The surface that this antibody Fv covered on a methylase from Methanosarcinales combined exposed aromatic and aliphatic side chains, the edge of a strand, and several charged groups, many of them acidic. All structures and binding effects described here were predicted by computation, and none was measured.

Target sequence: MAPISYRNAFVSIENDVYEPAEDSFLLADVAIDRISDGMKVLEMGVGSGFVSAVVAANKNVEPTGCDINPDALECAYKNGIQVFRSNLFGGLTKKAYFDVILFNPPYLPTSEEEKLEGWLNYAFDGGVEGRDIIATFFAEVSDYLKPGGSVLLFISSLTGRREVFDIMEREGFSAYVVAETRSFFEKLMVIECKHNC

Starting Fv: VH: QVQLQQSGPRLVRPSQTLSLTCAISGDSITRVYSFDSWIRQSPSRGLEWLGRTGPSKSGGNEYAVSVKSRITVNPDTSRNQFTLQLNSVTPEDTALYYCARALVISIGDKREYWGQGTLVTVSS VL: QSALTQPASVSGSPGQSITISCTGTSSDNLKNSYVTWYQQHPDKAPKVLLYNDSMRPSGVSSRFSGSKSGNTASLTISGLQAEDQADYHCSSLPDDDELVFGGGTKLTVL

In silico complex, binder last:
Amino acid sequence: MAPISYRNAFVSIENDVYEPAEDSFLLADVAIDRISDGMKVLEMGVGSGFVSAVVAANKNVEPTGCDINPDALECAYKNGIQVFRSNLFGGLTKKAYFDVILFNPPYLPTSEEEKLEGWLNYAFDGGVEGRDIIATFFAEVSDYLKPGGSVLLFISSLTGRREVFDIMEREGFSAYVVAETRSFFEKLMVIECKHNC
Amino acid sequence: QVQLQQSGPRLVRPSQTLSLTCAISGDSITRVYSFDSWIRQSPSRGLEWLGRTGPSKSGGNEYAVSVKSRITVNPDTSRNQFTLQLNSVTPEDTALYYCARALVISIGDKREYWGQGTLVTVSS
Amino acid sequence: QSALTQPASVSGSPGQSITISCTGTSSDNLKNSYVTWYQQHPDKAPKVLLYNDSMRPSGVSSRFSGSKSGNTASLTISGLQAEDQADYHCSSLPDDDELVFGGGTKLTVL
């Protein structure tokens, strides 16, 4: 297993942990553009710690990562990221704490027969139509953001941009596409989301 | 194992409609985040994407501008297949026609399956 | 509009490395679009060699690598072997959502 080098970060990936891909690179690039030194940063679904590692290598911040997959947490810890286990916000105790929350949700639903076995399936499975976990996330996230804090959310056009924006609007967020690229038959996007308090 | 099997005529007269069928085995045409395309190849133009169906729920068909006025690609869920119809053909439509199924498993896991090809000649 | 530009042919000797370029146009700008590379042997359907500029599907040799700088994508084949003799195509999804292919490059192994 060779390490991945990107934007001054070096990250090693363990078996059964999601390898950084185009979603990771796009989110990392936006994150280092949007995060300022000294900010409190959470990565929801930290995976290997790749995005957090890129942020830490380019900004004077120490991101915290969380995940439900213990193999991901071990991998991210070995890559130098402070981590804790959590199913979305279930393991968080501090309210109104983060300036930026990074979220790259599993976005591709599959039928039950097509789901991957094990923890890797959680990285890819976004529920029916790929939006269930996004809806759950936005129902709770505002409690953990500082006033003026934001979410950087990765989605694919396959998740349905309009449907995801409808979810965010229902929960009181405004959203802007801040980066976009095209891959295969999809558009990959990072969305900056702010709560309308 | 996903396989695509093509069928249809090898000779079509000018002004007629070219119809080809692509049968899918080992996967369902209704799979979410699948894209079913037709591509043709000729010595003069190389590979030329013609159009696609998918994703299934949104029904978003896309067609190449060069054929958009003459082409239809349709799924047939009852037979687990999809079809190409290209109207008003001319000798310029002579080509080796392929069907292809693209699956997005994840951002980092994309799979593509191609049919065996059907050489179609448009000639009097 | 325009197709992606590839050289018509390239050649190399066994053991060498060769590179095949794929250059976009103003309407098919590759800066914001990922490239897929295909290998096609005679009388066979194209096979995906690389997707998303540089990702290798399972079963593709690490001798094949891809990169992109600005508006030009590159396929590099190291340790050239006789079975690499084939046609190579690039494709991308430009702004108007029509998948486009390059004109193809015939690789001859000398």

Residues were numbered sequentially along each chain, not by an antibody scheme. Each mutant was compared with its parent, the best design up to that point.

Changing light-chain asparagine 52 to lysine weakened predicted binding. This CDR-L2 asparagine had formed hydrogen bonds with target Glu22 and Ser183. The mutant could not be placed reliably on the target, but lysine probably failed to reproduce the geometry of the short amide, despite a charge complementary to the glutamate.

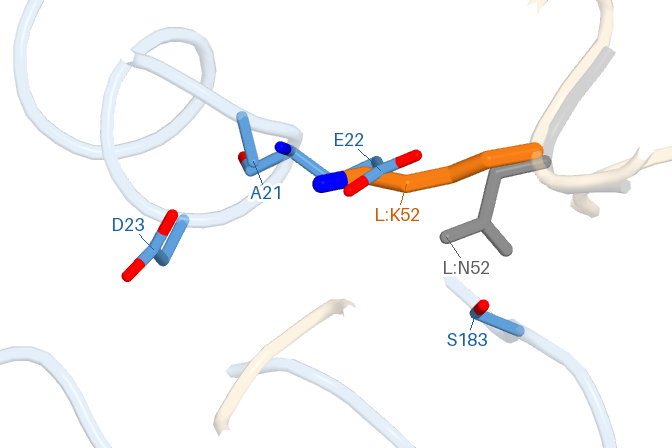
Light-chain asparagine 52 (gray) to lysine (orange), overlaid on the parent's pose, with target Ala21, Glu22, Asp23 and Ser183 in blue. Here and below, any dashes link polar atoms that lie close in one sampled model; the discussion ignores those that don't recur across predictions.

The mutant taking heavy-chain lysine 110 to aspartate ranked worse. From CDR-H3, the lysine had lain against target Phe184, hydrogen-bonded to Ser183 and formed a salt bridge with Glu186. No dependable pose emerged, although aspartate would be expected to repel the carboxylate that lysine attracted.

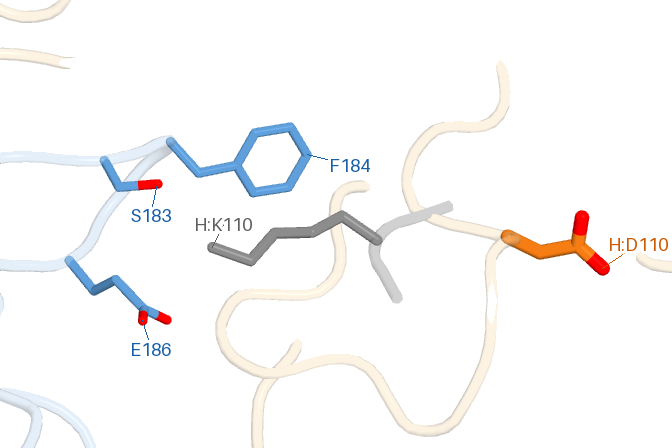
Heavy-chain lysine 110 to aspartate, overlaid on the parent's pose, with target Ser183, Phe184 and Glu186.

Shortening light-chain leucine 99 to valine decreased predicted affinity. The leucine, in CDR-L3, was one of several nonpolar residues gathered around target Phe185. Valine may have been too short to reach the ring, though its position remained uncertain.

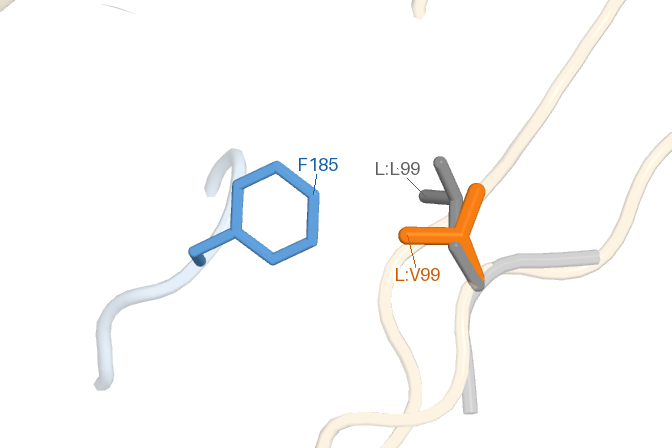
Light-chain leucine 99 to valine, overlaid on the parent's pose, with target Phe185.

Changing heavy-chain lysine 110 to tyrosine was predicted to be harmful. An aromatic ring might in principle pack against target Phe184, but it could not preserve the salt bridge to Glu186. The complex was too uncertain to show any compensating contact.

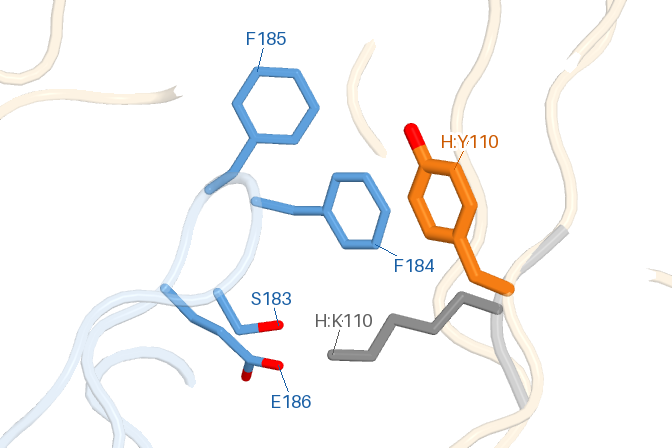
Heavy-chain lysine 110 to tyrosine, with target Ser183, Phe184, Phe185 and Glu186.

Predicted binding was weaker on converting heavy-chain arginine 111 to valine. This CDR-H3 arginine had only grazed target Phe184, and the mutant had no well-defined placement, so direct contacts did not explain the loss.

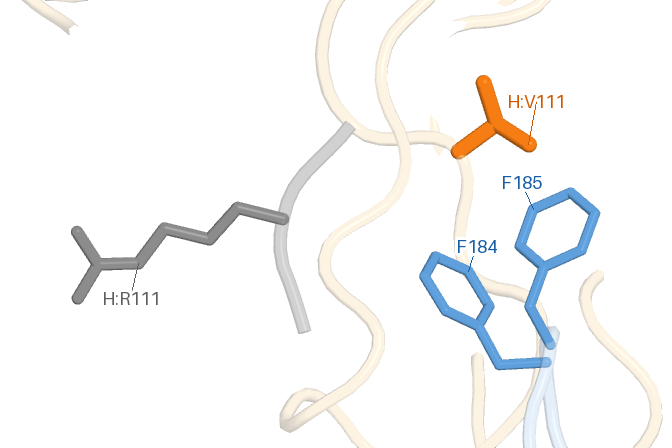
Heavy-chain arginine 111 to valine, overlaid on the parent's pose, with target Phe184 and Phe185.

Changing heavy-chain glycine 108 to arginine greatly increased predicted affinity. The glycine, in CDR-H3, had scarcely reached target Ala21 and Glu22. Arginine packed against both and formed a salt bridge with Glu22, while light-chain Asn52 lost its hydrogen bond to that residue. Added packing and a complementary charge apparently more than repaid the loss. This mutant became the parent.

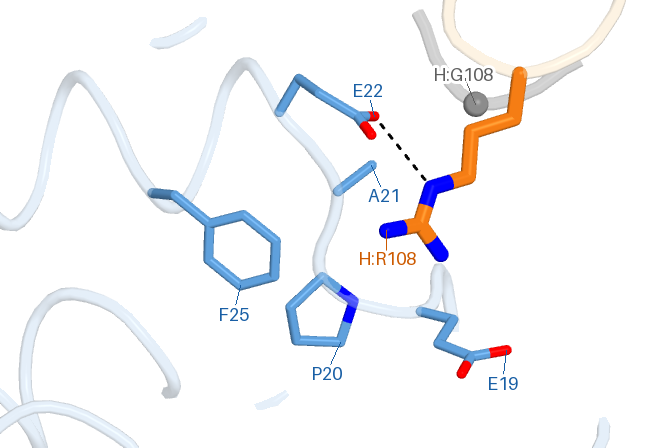
Heavy-chain glycine 108 to arginine, with target Glu19, Pro20, Ala21 and Glu22.

The mutant taking heavy-chain arginine 108 to lysine ranked far worse. Lysine still touched target Ala21 but paired with Glu19 instead of Glu22. The Fv shifted, and although it gained contacts elsewhere, heavy-chain Ala102 left target Phe184 and heavy-chain Ile107 left target Glu22. Positive charge alone was evidently insufficient; the reach and broad guanidinium group of arginine may have mattered.

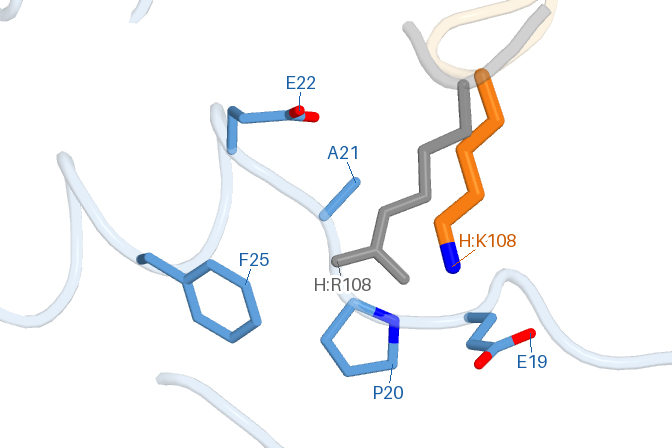
Heavy-chain arginine 108 to lysine, with target Glu19, Ala21 and Glu22.

In the parent carrying heavy-chain Arg108, changing heavy-chain lysine 110 to tyrosine made predicted binding much weaker. The lysine had retained its contacts with target Ser183, Phe184 and Glu186, and the tyrosine mutant again lacked a trustworthy pose. The nearby arginine had apparently not made those interactions dispensable.

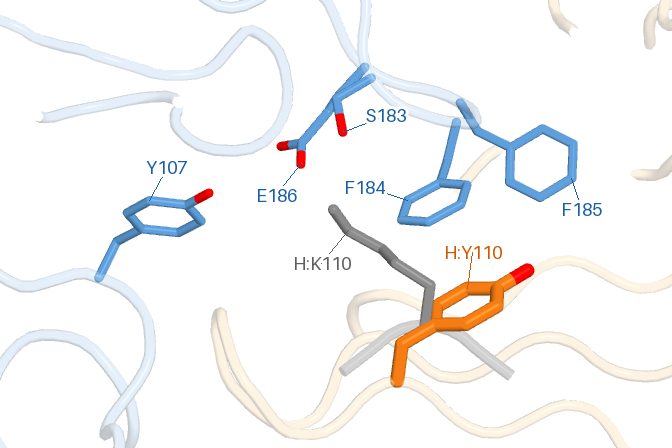
Heavy-chain lysine 110 to tyrosine, with target Tyr107, Ser183, Phe184 and Glu186.

Predicted affinity decreased on changing heavy-chain valine 104 to arginine. This CDR-H3 valine had nestled against target Tyr107, Leu108 and Leu158. Arginine gave up Leu108 and gained a salt bridge to Glu186, but the Fv moved, separating heavy-chain Phe35 and Arg52 from target Phe185, and heavy-chain Ala102 from target Phe184. The disturbed packing probably outweighed the new ion pair.

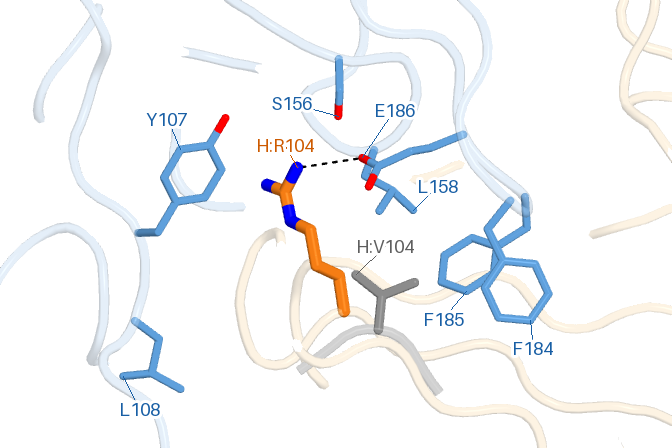
Heavy-chain valine 104 to arginine, with target Tyr107, Leu108, Leu158 and Glu186.

Converting light-chain proline 94 to leucine was predicted to be helpful. The CDR-L3 proline had made no consistent contact, and leucine only brushed target Arg182. Elsewhere, heavy-chain Lys57 met target Gly160, while heavy-chain Pro55 and Glu112 lost contact with target Leu158 and Phe184, respectively. These changes offered no clear explanation, though removing proline's backbone constraint may have let the loop settle. The replacement was carried forward.

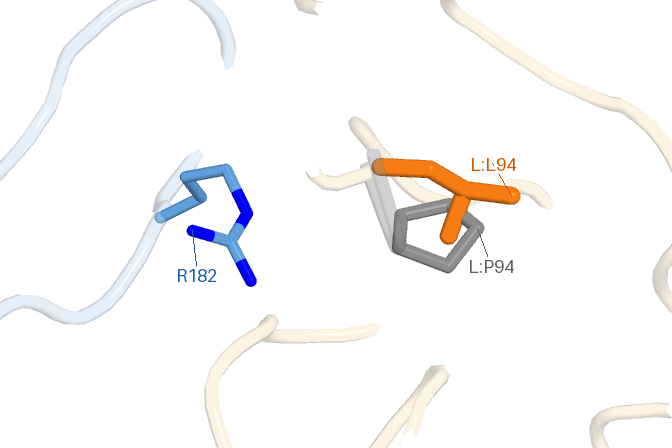
Light-chain proline 94 to leucine, with target Arg182.

Changing light-chain tyrosine 34 to histidine gave a mutant that ranked worse. Both CDR-L1 residues packed against target Glu22 and Ser183 and made a backbone hydrogen bond with Arg182. Histidine also touched Thr181 and hydrogen-bonded to Glu22, but heavy-chain Arg108 lost its packing and salt bridge with that glutamate. The new bond may have displaced a more valuable interaction.

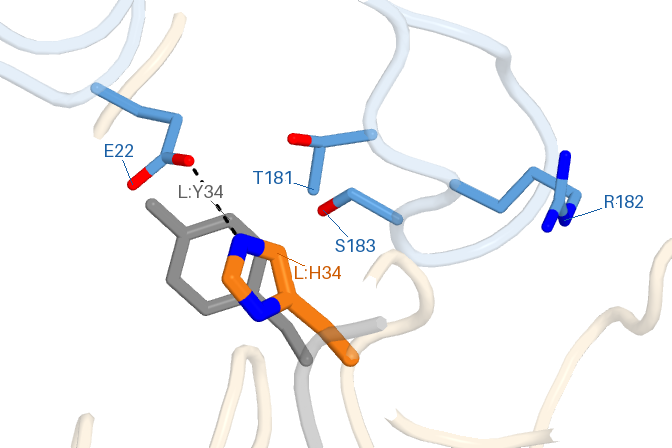
Light-chain tyrosine 34 to histidine, with target Glu22, Thr181, Arg182 and Ser183.

Predicted binding was stronger after changing light-chain methionine 55 to arginine. Methionine, in CDR-L2, had no steady partner, whereas arginine formed a salt bridge with target Glu22. Light-chain Asn52 regained its hydrogen bond to that glutamate, and heavy-chain Arg108 moved from target Ala21 and Glu22 to pack against Tyr18 and bond to the backbone of Glu19. Together the two arginines seemed to engage more of this acidic stretch. The mutant became the parent.

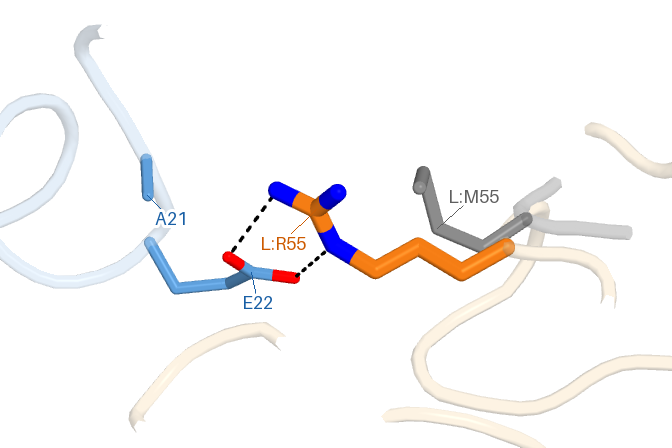
Light-chain methionine 55 to arginine, with target Ala21 and Glu22.

Enlarging light-chain threonine 36 to tyrosine left predicted affinity about the same. The CDR-L1 threonine had only skimmed target Phe184; tyrosine packed against it, as did light-chain Leu93 and Leu99. Losses elsewhere, including the contact of heavy-chain Ala102 with target Phe185, may have cancelled these gains. The parent was retained.

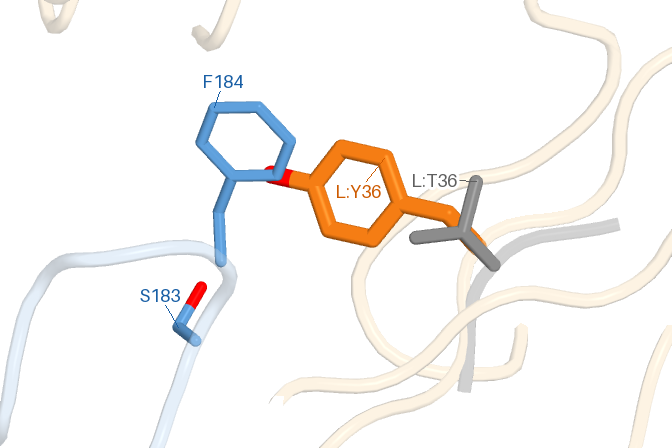
Light-chain threonine 36 to tyrosine, with target Ser183 and Phe184.

Changing heavy-chain arginine 111 to tyrosine was predicted to be very harmful. The arginine's marginal contact with target Phe184 did not account for this, and the mutant yielded no reliable complex. Since valine had also ranked worse here, arginine may have supported the conformation of CDR-H3 or contributed a favorable overall charge.

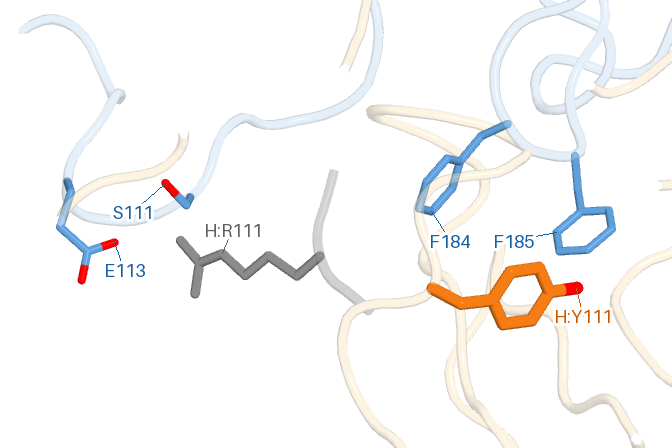
Heavy-chain arginine 111 to tyrosine, overlaid on the parent's pose, with target Ser111, Glu113, Phe184 and Phe185.

Converting heavy-chain valine 104 to lysine weakened predicted binding. Lysine traded the valine's contacts with target Tyr107 and Leu158 for Leu108, Phe185 and a salt bridge to Glu186, while heavy-chain Ile107 and Arg108 lost packing against target Glu22 and Tyr18, respectively. As with arginine, a long charged side chain seemed a poor substitute for a compact nonpolar one.

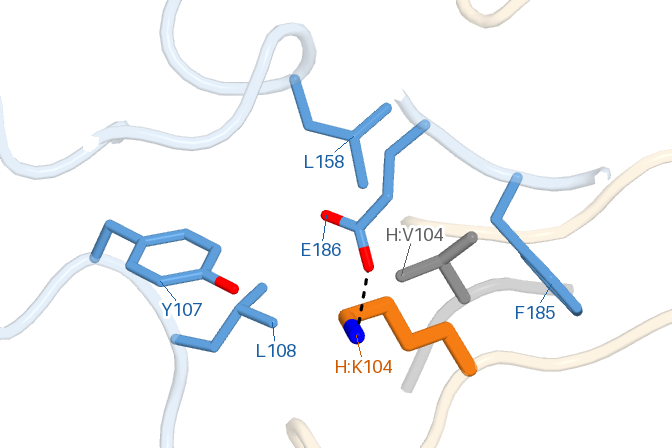
Heavy-chain valine 104 to lysine, with target Tyr107, Leu108, Leu158, Phe185 and Glu186.

Changing light-chain asparagine 32 to histidine was predicted to be harmless, leaving the rank essentially unchanged. Both CDR-L1 residues bonded to target Arg182 backbone to backbone, which probably made the choice of side chain less important. The replacement was not kept.

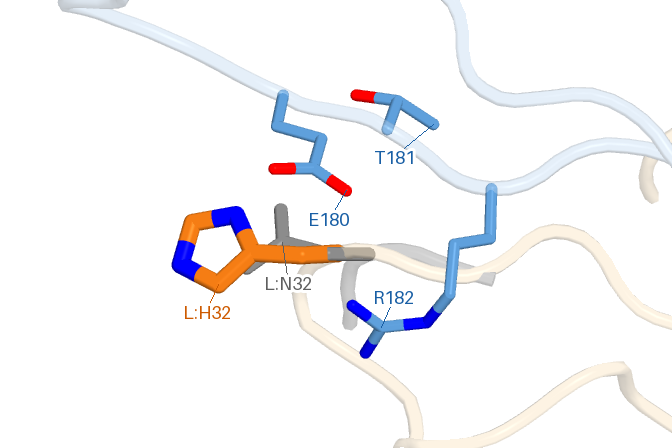
Light-chain asparagine 32 to histidine, with target Glu180, Thr181 and Arg182.

The best design overall combined heavy-chain glycine 108 to arginine, light-chain proline 94 to leucine and light-chain methionine 55 to arginine. It ranked far better than the starting Fv, and its interface was predicted with confidence.

Final Fv: VH: QVQLQQSGPRLVRPSQTLSLTCAISGDSITRVYSFDSWIRQSPSRGLEWLGRTGPSKSGGNEYAVSVKSRITVNPDTSRNQFTLQLNSVTPEDTALYYCARALVISIRDKREYWGQGTLVTVSS VL: QSALTQPASVSGSPGQSITISCTGTSSDNLKNSYVTWYQQHPDKAPKVLLYNDSRRPSGVSSRFSGSKSGNTASLTISGLQAEDQADYHCSSLLDDDELVFGGGTKLTVL

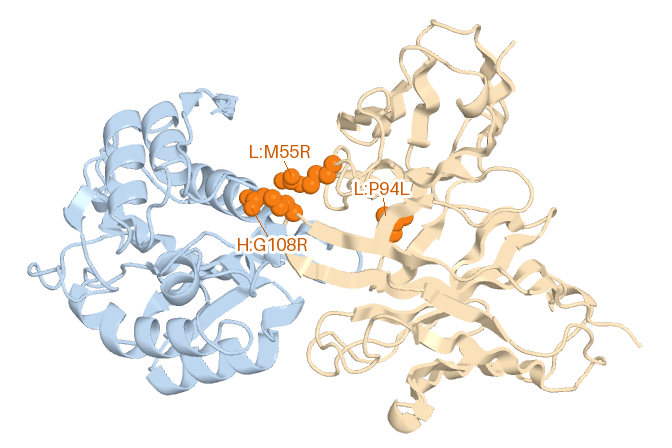
The final complex, with the target in pale blue, the Fv in pale orange and the replaced side chains as orange spheres.

The predictions favored a nonpolar center bordered by well-placed polar groups. Heavy-chain Phe35, Trp49, Arg52 and Ala102, with light-chain Leu93 and Leu99, surrounded target Phe185. Heavy-chain Tyr33 and a compact Val104 covered target Leu158, while heavy-chain Ile107 lay against target Tyr107 and Leu188. Along the strand, light-chain residues 32 and 34 bonded to the backbone of target Arg182, with histidine tolerated at the former and tyrosine preferred at the latter.

Around target Glu19 and Glu22, the models favored arginine at heavy-chain 108 and light-chain 55, with a short amide at light-chain 52. They also favored heavy-chain Lys110 opposite target Glu186 and, for less evident reasons, heavy-chain Arg111 and light-chain Leu94. They disfavored shortening light-chain Leu99, removing the positive charge at heavy-chain 110, treating lysine as equivalent to arginine at heavy-chain 108, and gaining a salt bridge at heavy-chain 104 at the expense of established packing.